The target was a DUF86 domain-containing protein from Anaerolineae. Its site was a largely helical surface where nonpolar side chains lay among polar and charged ones.

Target sequence: MRSEAQYLIDMVEAADAVARFLDGIERDAFLQDELRQSAVIQKIGVIGEAAGKISPELRGRYPDVSWSKIVGMRNLLVHGYFSIKETIVWTTATQSVPQLRTRISKILVQEFGIKL

Starting nanobody (VHH) sequence: QVQLVETGGGLVQAGGSLRLSCATSGFISDFDVPGWYRQAPGKERELVASILPFGALAYADSVKGRFTISRDNAKNTISLEMNSLKPDDTAVYYCNIEGITRGGEDNWGQGTQVTVSS

In silico complex, binder last:
């Protein structure tokens, strides 16, 4: 059984992978790059799946995180990346994911004393 | 198709406040991207504020700290609180919802005029 701390770590590591995949990449280049889009989408799905494994109790202590929307994003991605507008993938990856990464890393410190 | 109606525009003195409201005719998914845009005469339409996936908020640098975007799902509205208004904020303001999936059309309202006098 994977620990609650490990699910939070999974979210941070997936967010860091997104940052690596986009390092040095301009928006217009991303919009034309199906391989990179697919890789980013897969990592956003990992974030949502891991978020869904976090207990309601822990989630309830951090209501400023939009847990249900994060989990719901993974559910939408079940239909595959070709249904999702790549511009929204870009916005999620470059704006929403880094903000989430920062918040989840603080939760890891607060709940488990883990610093990444 | 979701229809959008903007209200709340008007004439206001510099330093004043206005609240714009966008009534929607139906449900907006948590993954759609609602936004407020504006267009001054002779200029291109520009993003003012939007609500991004996971609840992140985006603002144009020129309005950051002065404007606040919010949504009320119970009332099917998207709002823009505008404080400390400047003459440069004078424009027609438009509500827009960008759907998350291909095949949906972007929805625009008719716009509401905001005029800020000195």
């Amino acid at each position: 059984m994977r620990s609650e701390a490990q699910y939070l770590i999974d979210m941070v590591e997936a967010a860091d992978a997104v940052a690596r995949f986009l390092d040095g990449i301009e928006r217009d280049a991303f919009l034309q790059d199906e391989l990179r889009q697919s890789a980013v989408i897969q990592k956003i799905g990992v974030i949502g799946e891991a978020a869904g494994k976090i207990s309601p109790e822990l989630r309830g202590r951090y209501p400023d995180v939009s847990w249900s929307k994060i989990v719901g994003m993974r559910n939408l991605l079940v239909h595959g990346y070709f249904s999702i507008k790549e511009t929204i993938v870009w916005t999620t990856a470059t704006q929403s994911v880094p903000q989430l990464r920062t918040r989840i890393s603080k939760i890891l410190v607060q709940e488990f004393g883990i610093k990444l | 198709q979701v229809q959008l109606v903007e209200t709340g525009g008007g004439l206001v003195q510099a330093g004043g406040s206005l609240r714009l409201s966008c009534a929607t005719s139906g449900f907006i998914s948590d993954f759609d991207v609602p936004g407020w845009y504006r267009q001054a005469p002779g200029k291109e339409r520009e993003l003012v504020a939007s609500i991004l996936p996971f609840g992140a908020l985006a603002y144009a640098d020129s309005v950051k700290g002065r404007f606040t975007i919010s949504r009320d799902n119970a009332k099917n509205t998207i709002s823009l609180e505008m404080n400390s208004l400047k003459p440069d904020d004078t424009a027609v303001y438009y509500c827009n919802i960008e759907g998350i999936t291909r095949g949906g059309e972007d929805n625009w309202g008719q716009g509401t005029q905001v005029t800020v006098s000195s």

All structures and binding effects described here came from computer prediction, not from experiments. Residues are numbered sequentially along each chain, without an antibody scheme. Each candidate introduced substitutions into the parent sequence, the best nanobody so far, within its binding loops, CDR1, CDR2 and CDR3.

## Candidate 1: Glu98Gly/Gly99Asp/Arg102Tyr

In CDR3, Glu98 hydrogen-bonded to target Thr87, the Gly99 backbone to target Lys85, and Arg102 formed a salt bridge with target Glu86. Replacing them was predicted to impair binding. No reliable complex emerged, perhaps because these polar pairings were disrupted.

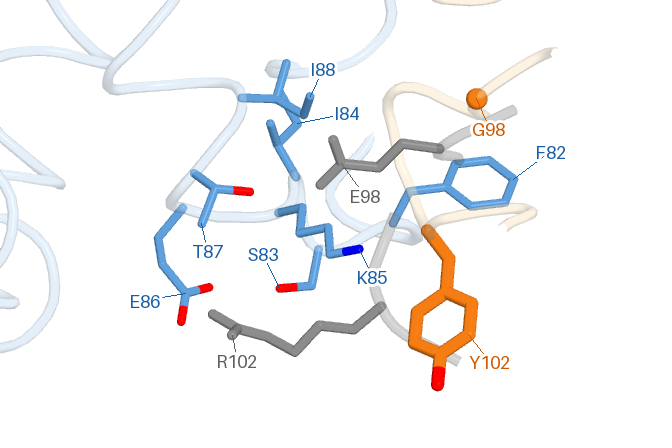
Arg102Tyr and Glu98Gly beside target Glu86 and Thr87, with old side chains gray, new ones orange and target residues blue. These views use one predicted model apiece and draw its polar contacts as dashes; some don't hold up in repeat predictions, and the text doesn't count them.

## Candidate 2: Phe31Tyr/Leu52Pro/Thr101Arg

Phe31 in CDR1 lay against target Lys69, Gly72, Met73 and Leu76. Leu52 in CDR2 met target Thr91 and Gln95, and Thr101 in CDR3 met target Ser83. The combination was predicted to leave binding about the same. Tyr31 hydrogen-bonded to the target's Lys69 backbone, but Pro52 kept only Gln95 and Arg101 merely grazed the surface, so gains and losses may have cancelled.

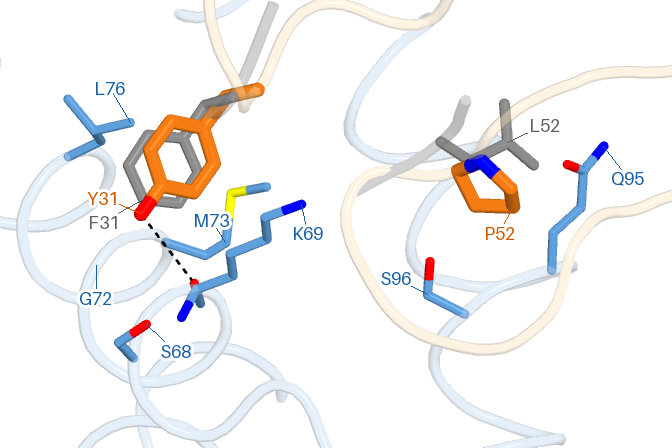
Phe31Tyr and Leu52Pro with target Lys69, Met73 and Gln95.

## Candidate 3: Phe54Tyr/Thr101Ala

Phe54 in CDR2 nestled among target Lys69, Ile70, Met73, Thr92, Ser96 and Leu100, while Thr101 touched target Ser83. This pair was predicted to diminish binding sharply, leaving no dependable pose. A hydroxyl may be costly to bury in such greasy surroundings, although the alanine could have contributed.

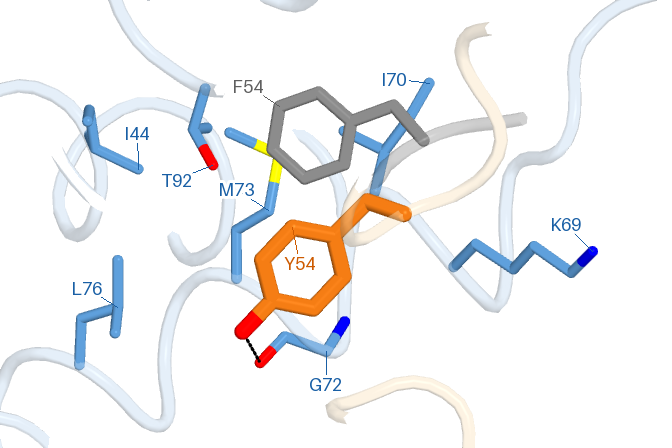
Phe54Tyr with target Ile70 and Met73.

## Candidate 4: Phe31Tyr/Pro53Val

Phe31 covered the target helix around Gly72, and Pro53 in CDR2 rested on target Met73 and Thr92. The substitutions were predicted to be harmless but offered no advantage. Val53 kept proline's contacts, and Tyr31 added hydrogen bonds to the target backbone at Lys69 and Met73, which perhaps only replaced bonds to water.

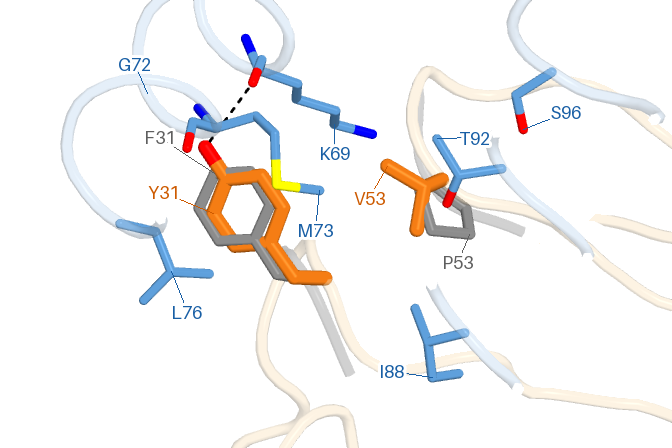
Phe31Tyr and Pro53Val with target Lys69, Met73 and Thr92.

## Candidate 5: Val33Pro

Val33 in CDR1 leaned on target Ile88. Proline here was predicted to be harmful, and the nanobody could not be placed reliably. Because proline restricts the backbone and lacks an amide hydrogen, it may have distorted the loop.

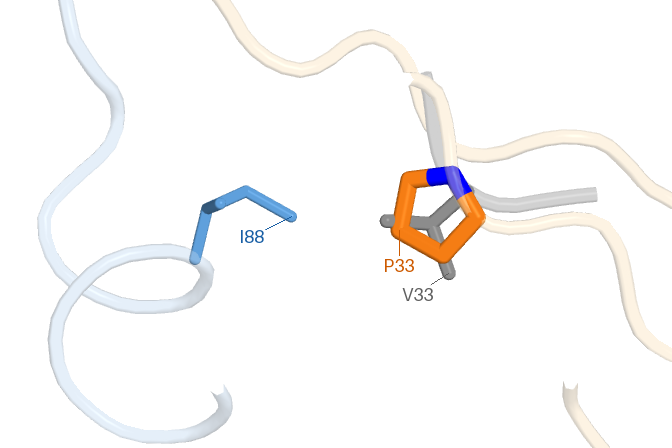
Val33Pro beside target Ile88.

## Candidate 6: Pro53Val

Besides touching target Met73 and Thr92, Pro53 hydrogen-bonded through its backbone to target Ser96. Valine alone was predicted to be neutral. It retained the Met73 and Ser96 interactions, which apparently sufficed even though it and neighboring Phe54 lost touch with Thr92.

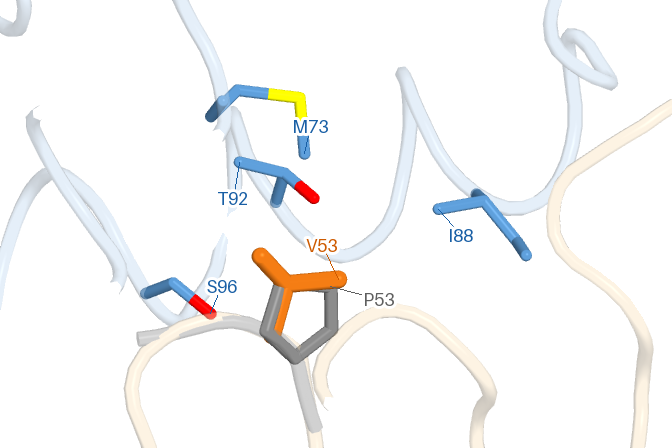
Pro53Val with target Met73, Thr92 and Ser96.

## Candidate 7: Thr101Ser

Thr101 sat against target Ser83. Removing its methyl group was predicted to make little difference, so the starting design remained the parent sequence. Ser101 only brushed target Ser83 and Lys85, suggesting that threonine's contact mattered little.

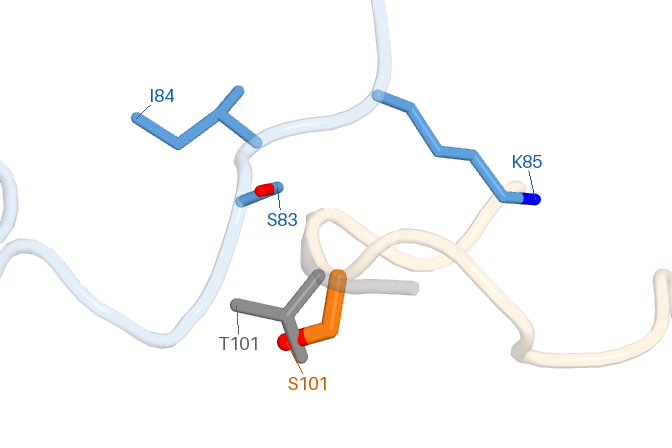
Thr101Ser near target Ser83 and Lys85.

## Candidate 8: Pro53Val/Gly104Leu

Pro53 contacted target Met73, Thr92 and Ser96, whereas Gly104 in CDR3 scarcely reached target Lys85. Together the substitutions were predicted to improve binding, and both entered the parent sequence. Val53 preserved proline's contacts, Leu104 found no lasting partner, and the Gly99 backbone lost its bond to target Lys85. Since valine alone had been neutral, leucine probably mattered, by itself or with valine, but the contacts did not explain how.

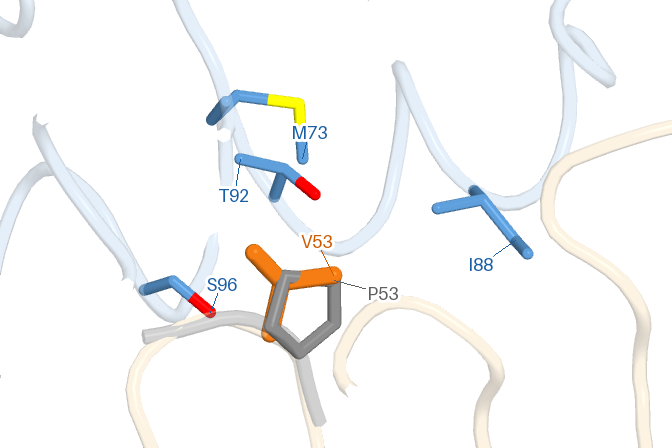
Pro53Val among target Met73, Ile88, Thr92 and Ser96.

## Candidate 9: Leu52Tyr/Ile100Lys

Leu52 touched target Gln95, and Ile100 in CDR3 occupied a hydrophobic patch of target Met73, Leu76, Ile84 and Ile88. The changes were predicted to impair binding severely. No credible complex resulted, plausibly because lysine brought a charge into that patch, though the bulky tyrosine was another suspect.

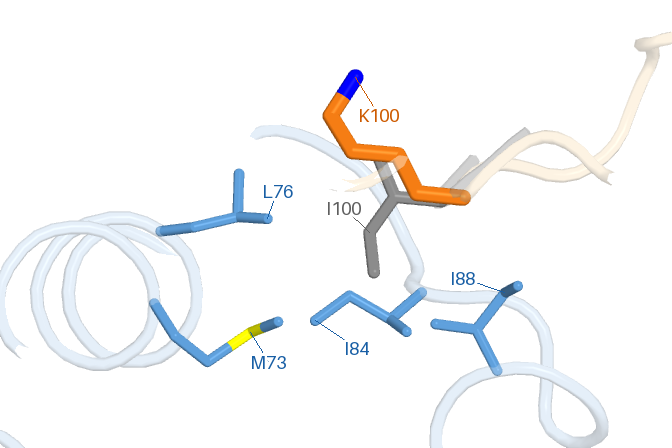
Ile100Lys with target Met73, Leu76, Ile84 and Ile88.

## Candidate 10: Asp30Tyr/Ile100Tyr/Arg102Ile

Asp30 in CDR1 lay against target Lys69, Ile100 filled the hydrophobic patch, and Arg102 paired with target Glu86. This set was predicted to be very harmful, and the pose became uncertain. Tyr100 may have fitted the patch poorly, and Ile102 could not supply a salt bridge.

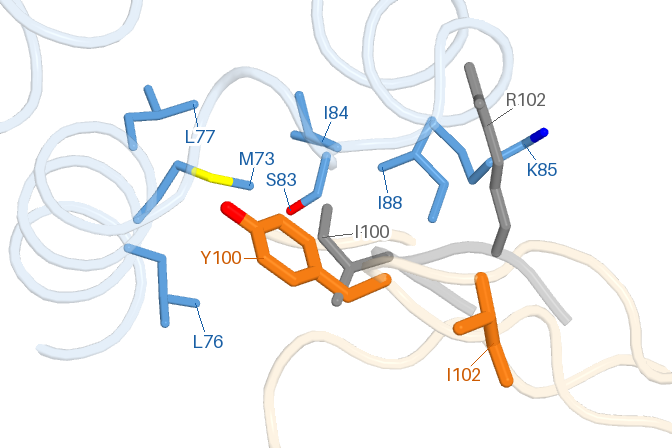
Ile100Tyr and Arg102Ile with target Leu76, Ser83 and Ile84.

## Candidate 11: Ile100Ser/Arg102Trp

Ile100 and Arg102 gripped the target stretch from Ile84 to Ile88 through packing, backbone bonding and charge. Exchanging them was predicted to diminish binding greatly. With no trustworthy pose the cause was unclear, but serine offered little nonpolar surface and tryptophan no positive charge.

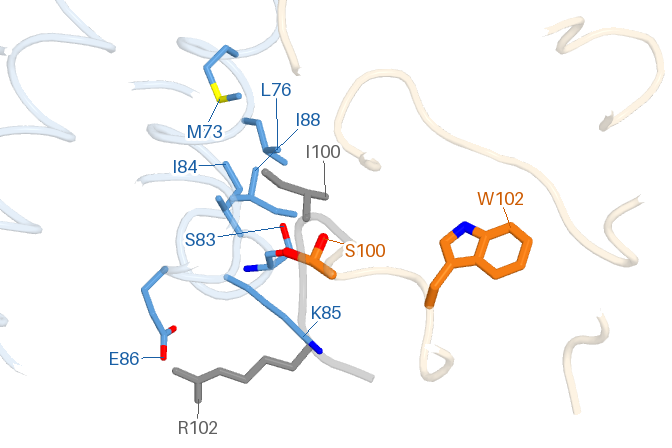
Ile100Ser and Arg102Trp with target Ile84, Glu86 and Ile88.

## Candidate 12: Gly99Arg

Gly99 now made only glancing contact with target Lys85 and Ile88. Arginine was predicted to boost binding and was carried forward. Its backbone hydrogen-bonded to target Lys85, binder Asp106 regained a salt bridge to that lysine, and binder Arg102 bonded to the target's Ile84 backbone. Replacing flexible glycine probably steadied CDR3, since the new side chain had no evident target partner.

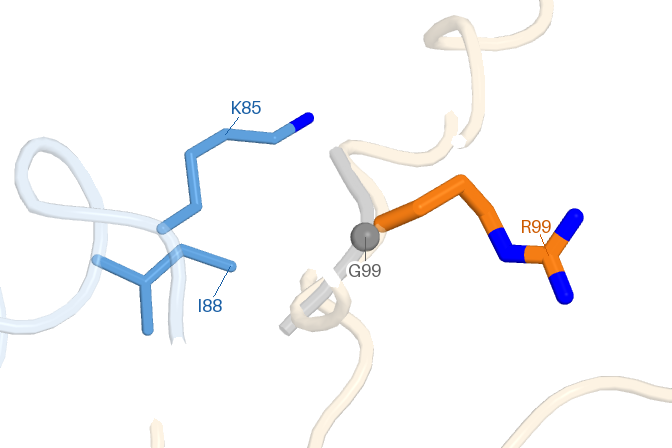
Gly99Arg beside target Lys85 and Ile88.

## Candidate 13: Leu52Ile/Phe54Asn

Leu52 met target Gln95, while Phe54 sat in the pocket lined by target Ile70, Met73 and Leu100. These substitutions were predicted to impair binding heavily, and no convincing pose remained. Trading an aromatic ring for a small polar amide seemed a likelier cause than the conservative isoleucine.

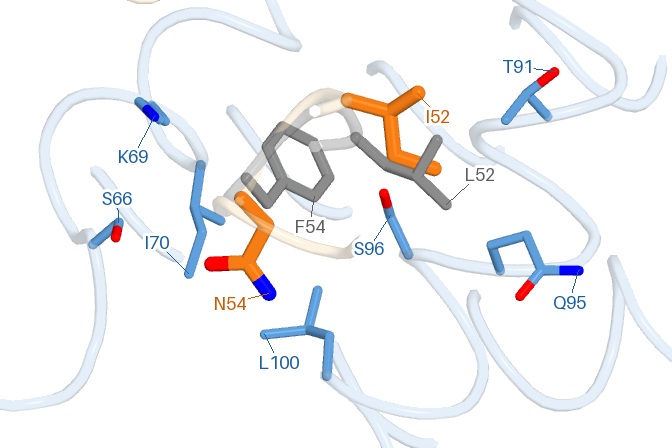
Phe54Asn and Leu52Ile with target Ile70, Gln95 and Leu100.

## Candidate 14: Gly55Asp

Gly55 in CDR2 lay just within reach of target Ser66. Predicted to be helpful, aspartate joined the parent sequence. It hydrogen-bonded to Ser66 and formed a salt bridge with target Lys69. This complementary chemistry at the pocket's rim apparently outweighed the lost contact between binder Ile100 and target Leu76.

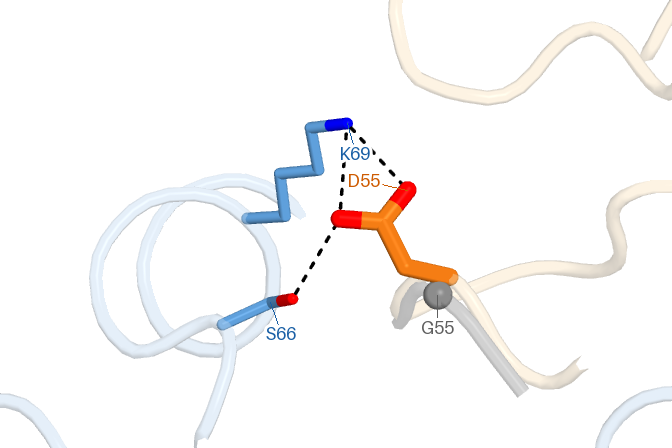
Gly55Asp with target Ser66 and Lys69.

## Candidate 15: Val53Gly/Glu98Gln/Asp106Asn

Val53 rested on target Met73 and Thr92, Glu98 contacted target Lys85, Thr87 and Ile88, and Asp106 paired with the same lysine. The trio was predicted to be strongly harmful and gave no reliable arrangement. Lost packing, the neutralizing of acids near Lys85, or both could have been responsible.

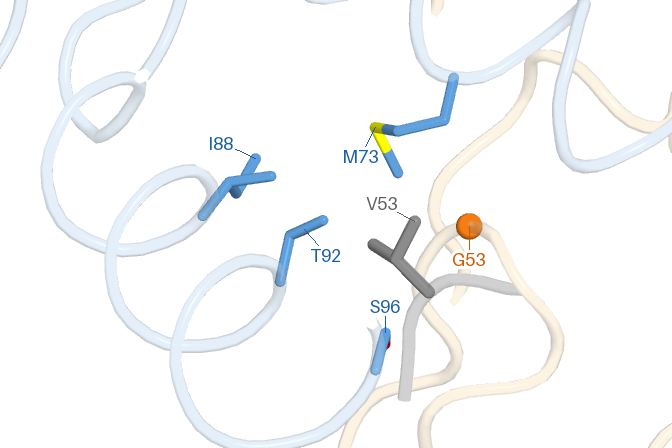
Val53Gly with target Met73 and Thr92.

## Candidate 16: Phe31Tyr/Pro34Met/Thr101Asp

Phe31 lay along the target helix from Lys69 to Leu76, Pro34 in CDR1 had no stable target contact, and Thr101 now touched target Phe82. The combination was predicted to improve binding and became the parent sequence. Tyr31 hydrogen-bonded to the target backbone at Lys69 and Met73, Met34 found no steady partner, and Asp101 skimmed target Ser83 and Lys85. No substitution could be credited alone, especially as earlier Tyr31 candidates had been neutral.

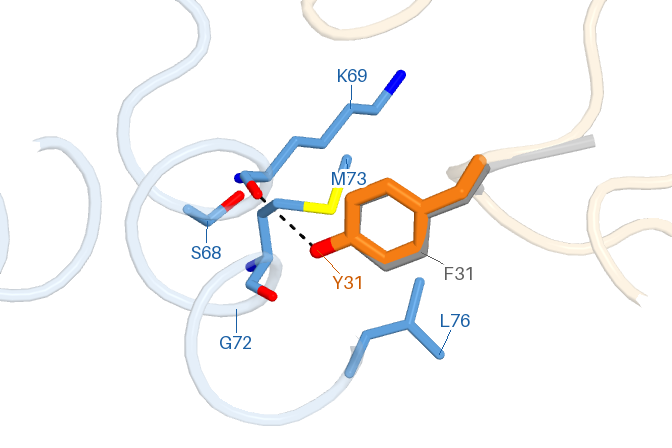
Phe31Tyr with target Lys69, Met73 and Leu76.

## Candidate 17: Phe54Tyr/Arg102Lys/Asp106Tyr

Phe54 filled its pocket, Arg102 bonded to target Glu86 and the backbone from Phe82 to Ile84, and Asp106 paired with target Lys85. Changing them was predicted to diminish binding drastically, leaving the pose unresolved. Possible causes included a buried hydroxyl, a lost salt bridge, and lysine's inability to reproduce arginine's hydrogen bonding.

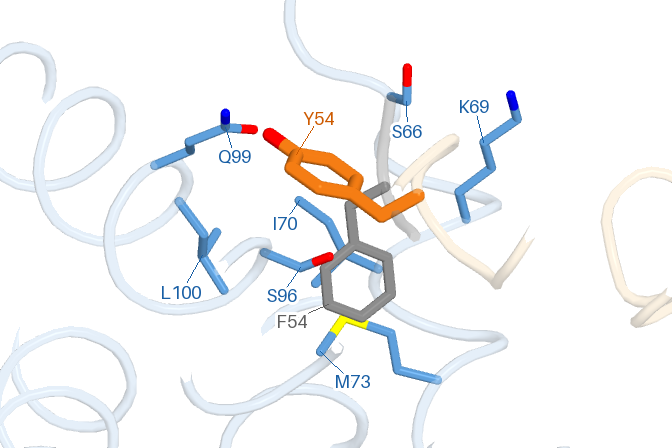
Phe54Tyr with target Ile70, Met73 and Leu100.

## The resulting design and its lessons

Candidate 16 was the best overall. Carrying Phe31Tyr/Pro34Met/Pro53Val/Gly55Asp/Gly99Arg/Thr101Asp/Gly104Leu, it was predicted to bind far better than the starting nanobody, with a confidently modelled interface.

Final sequence: QVQLVETGGGLVQAGGSLRLSCATSGFISDYDVMGWYRQAPGKERELVASILVFDALAYADSVKGRFTISRDNAKNTISLEMNSLKPDDTAVYYCNIERIDRGLEDNWGQGTQVTVSS

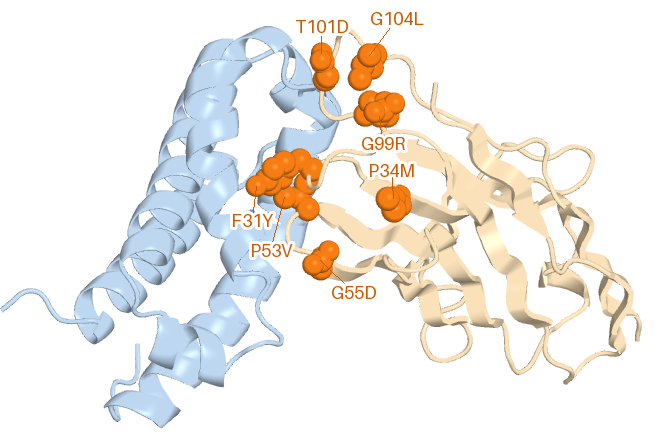
The whole final complex, with the target pale blue, the binder pale orange and substituted side chains as orange spheres.

The predictions favored nonpolar anchors surrounded by matched charges. Binder Phe54 sat against target Ile70, Met73 and Leu100, and binder Ile100 against target Ile84 and Ile88. Supporting them were an aromatic ring at binder position 31, valine at 33, and valine or proline at 53. Around these, binder Asp55 paired with target Lys69, Glu98 with target Thr87, Arg102 with target Glu86, and Asp106 with target Lys85. Arginine at binder position 99 and probably leucine at 104 were preferred to glycine, perhaps through loop shape, while 101 accepted varied polar side chains.

The predictions disfavored proline at binder position 33, along with combinations that made Phe54 or Ile100 more polar, replaced Arg102, or removed the acids at 98 or 106. Those combinations did not isolate individual causes, but together they argued for keeping the anchors nonpolar and the charge pairs intact.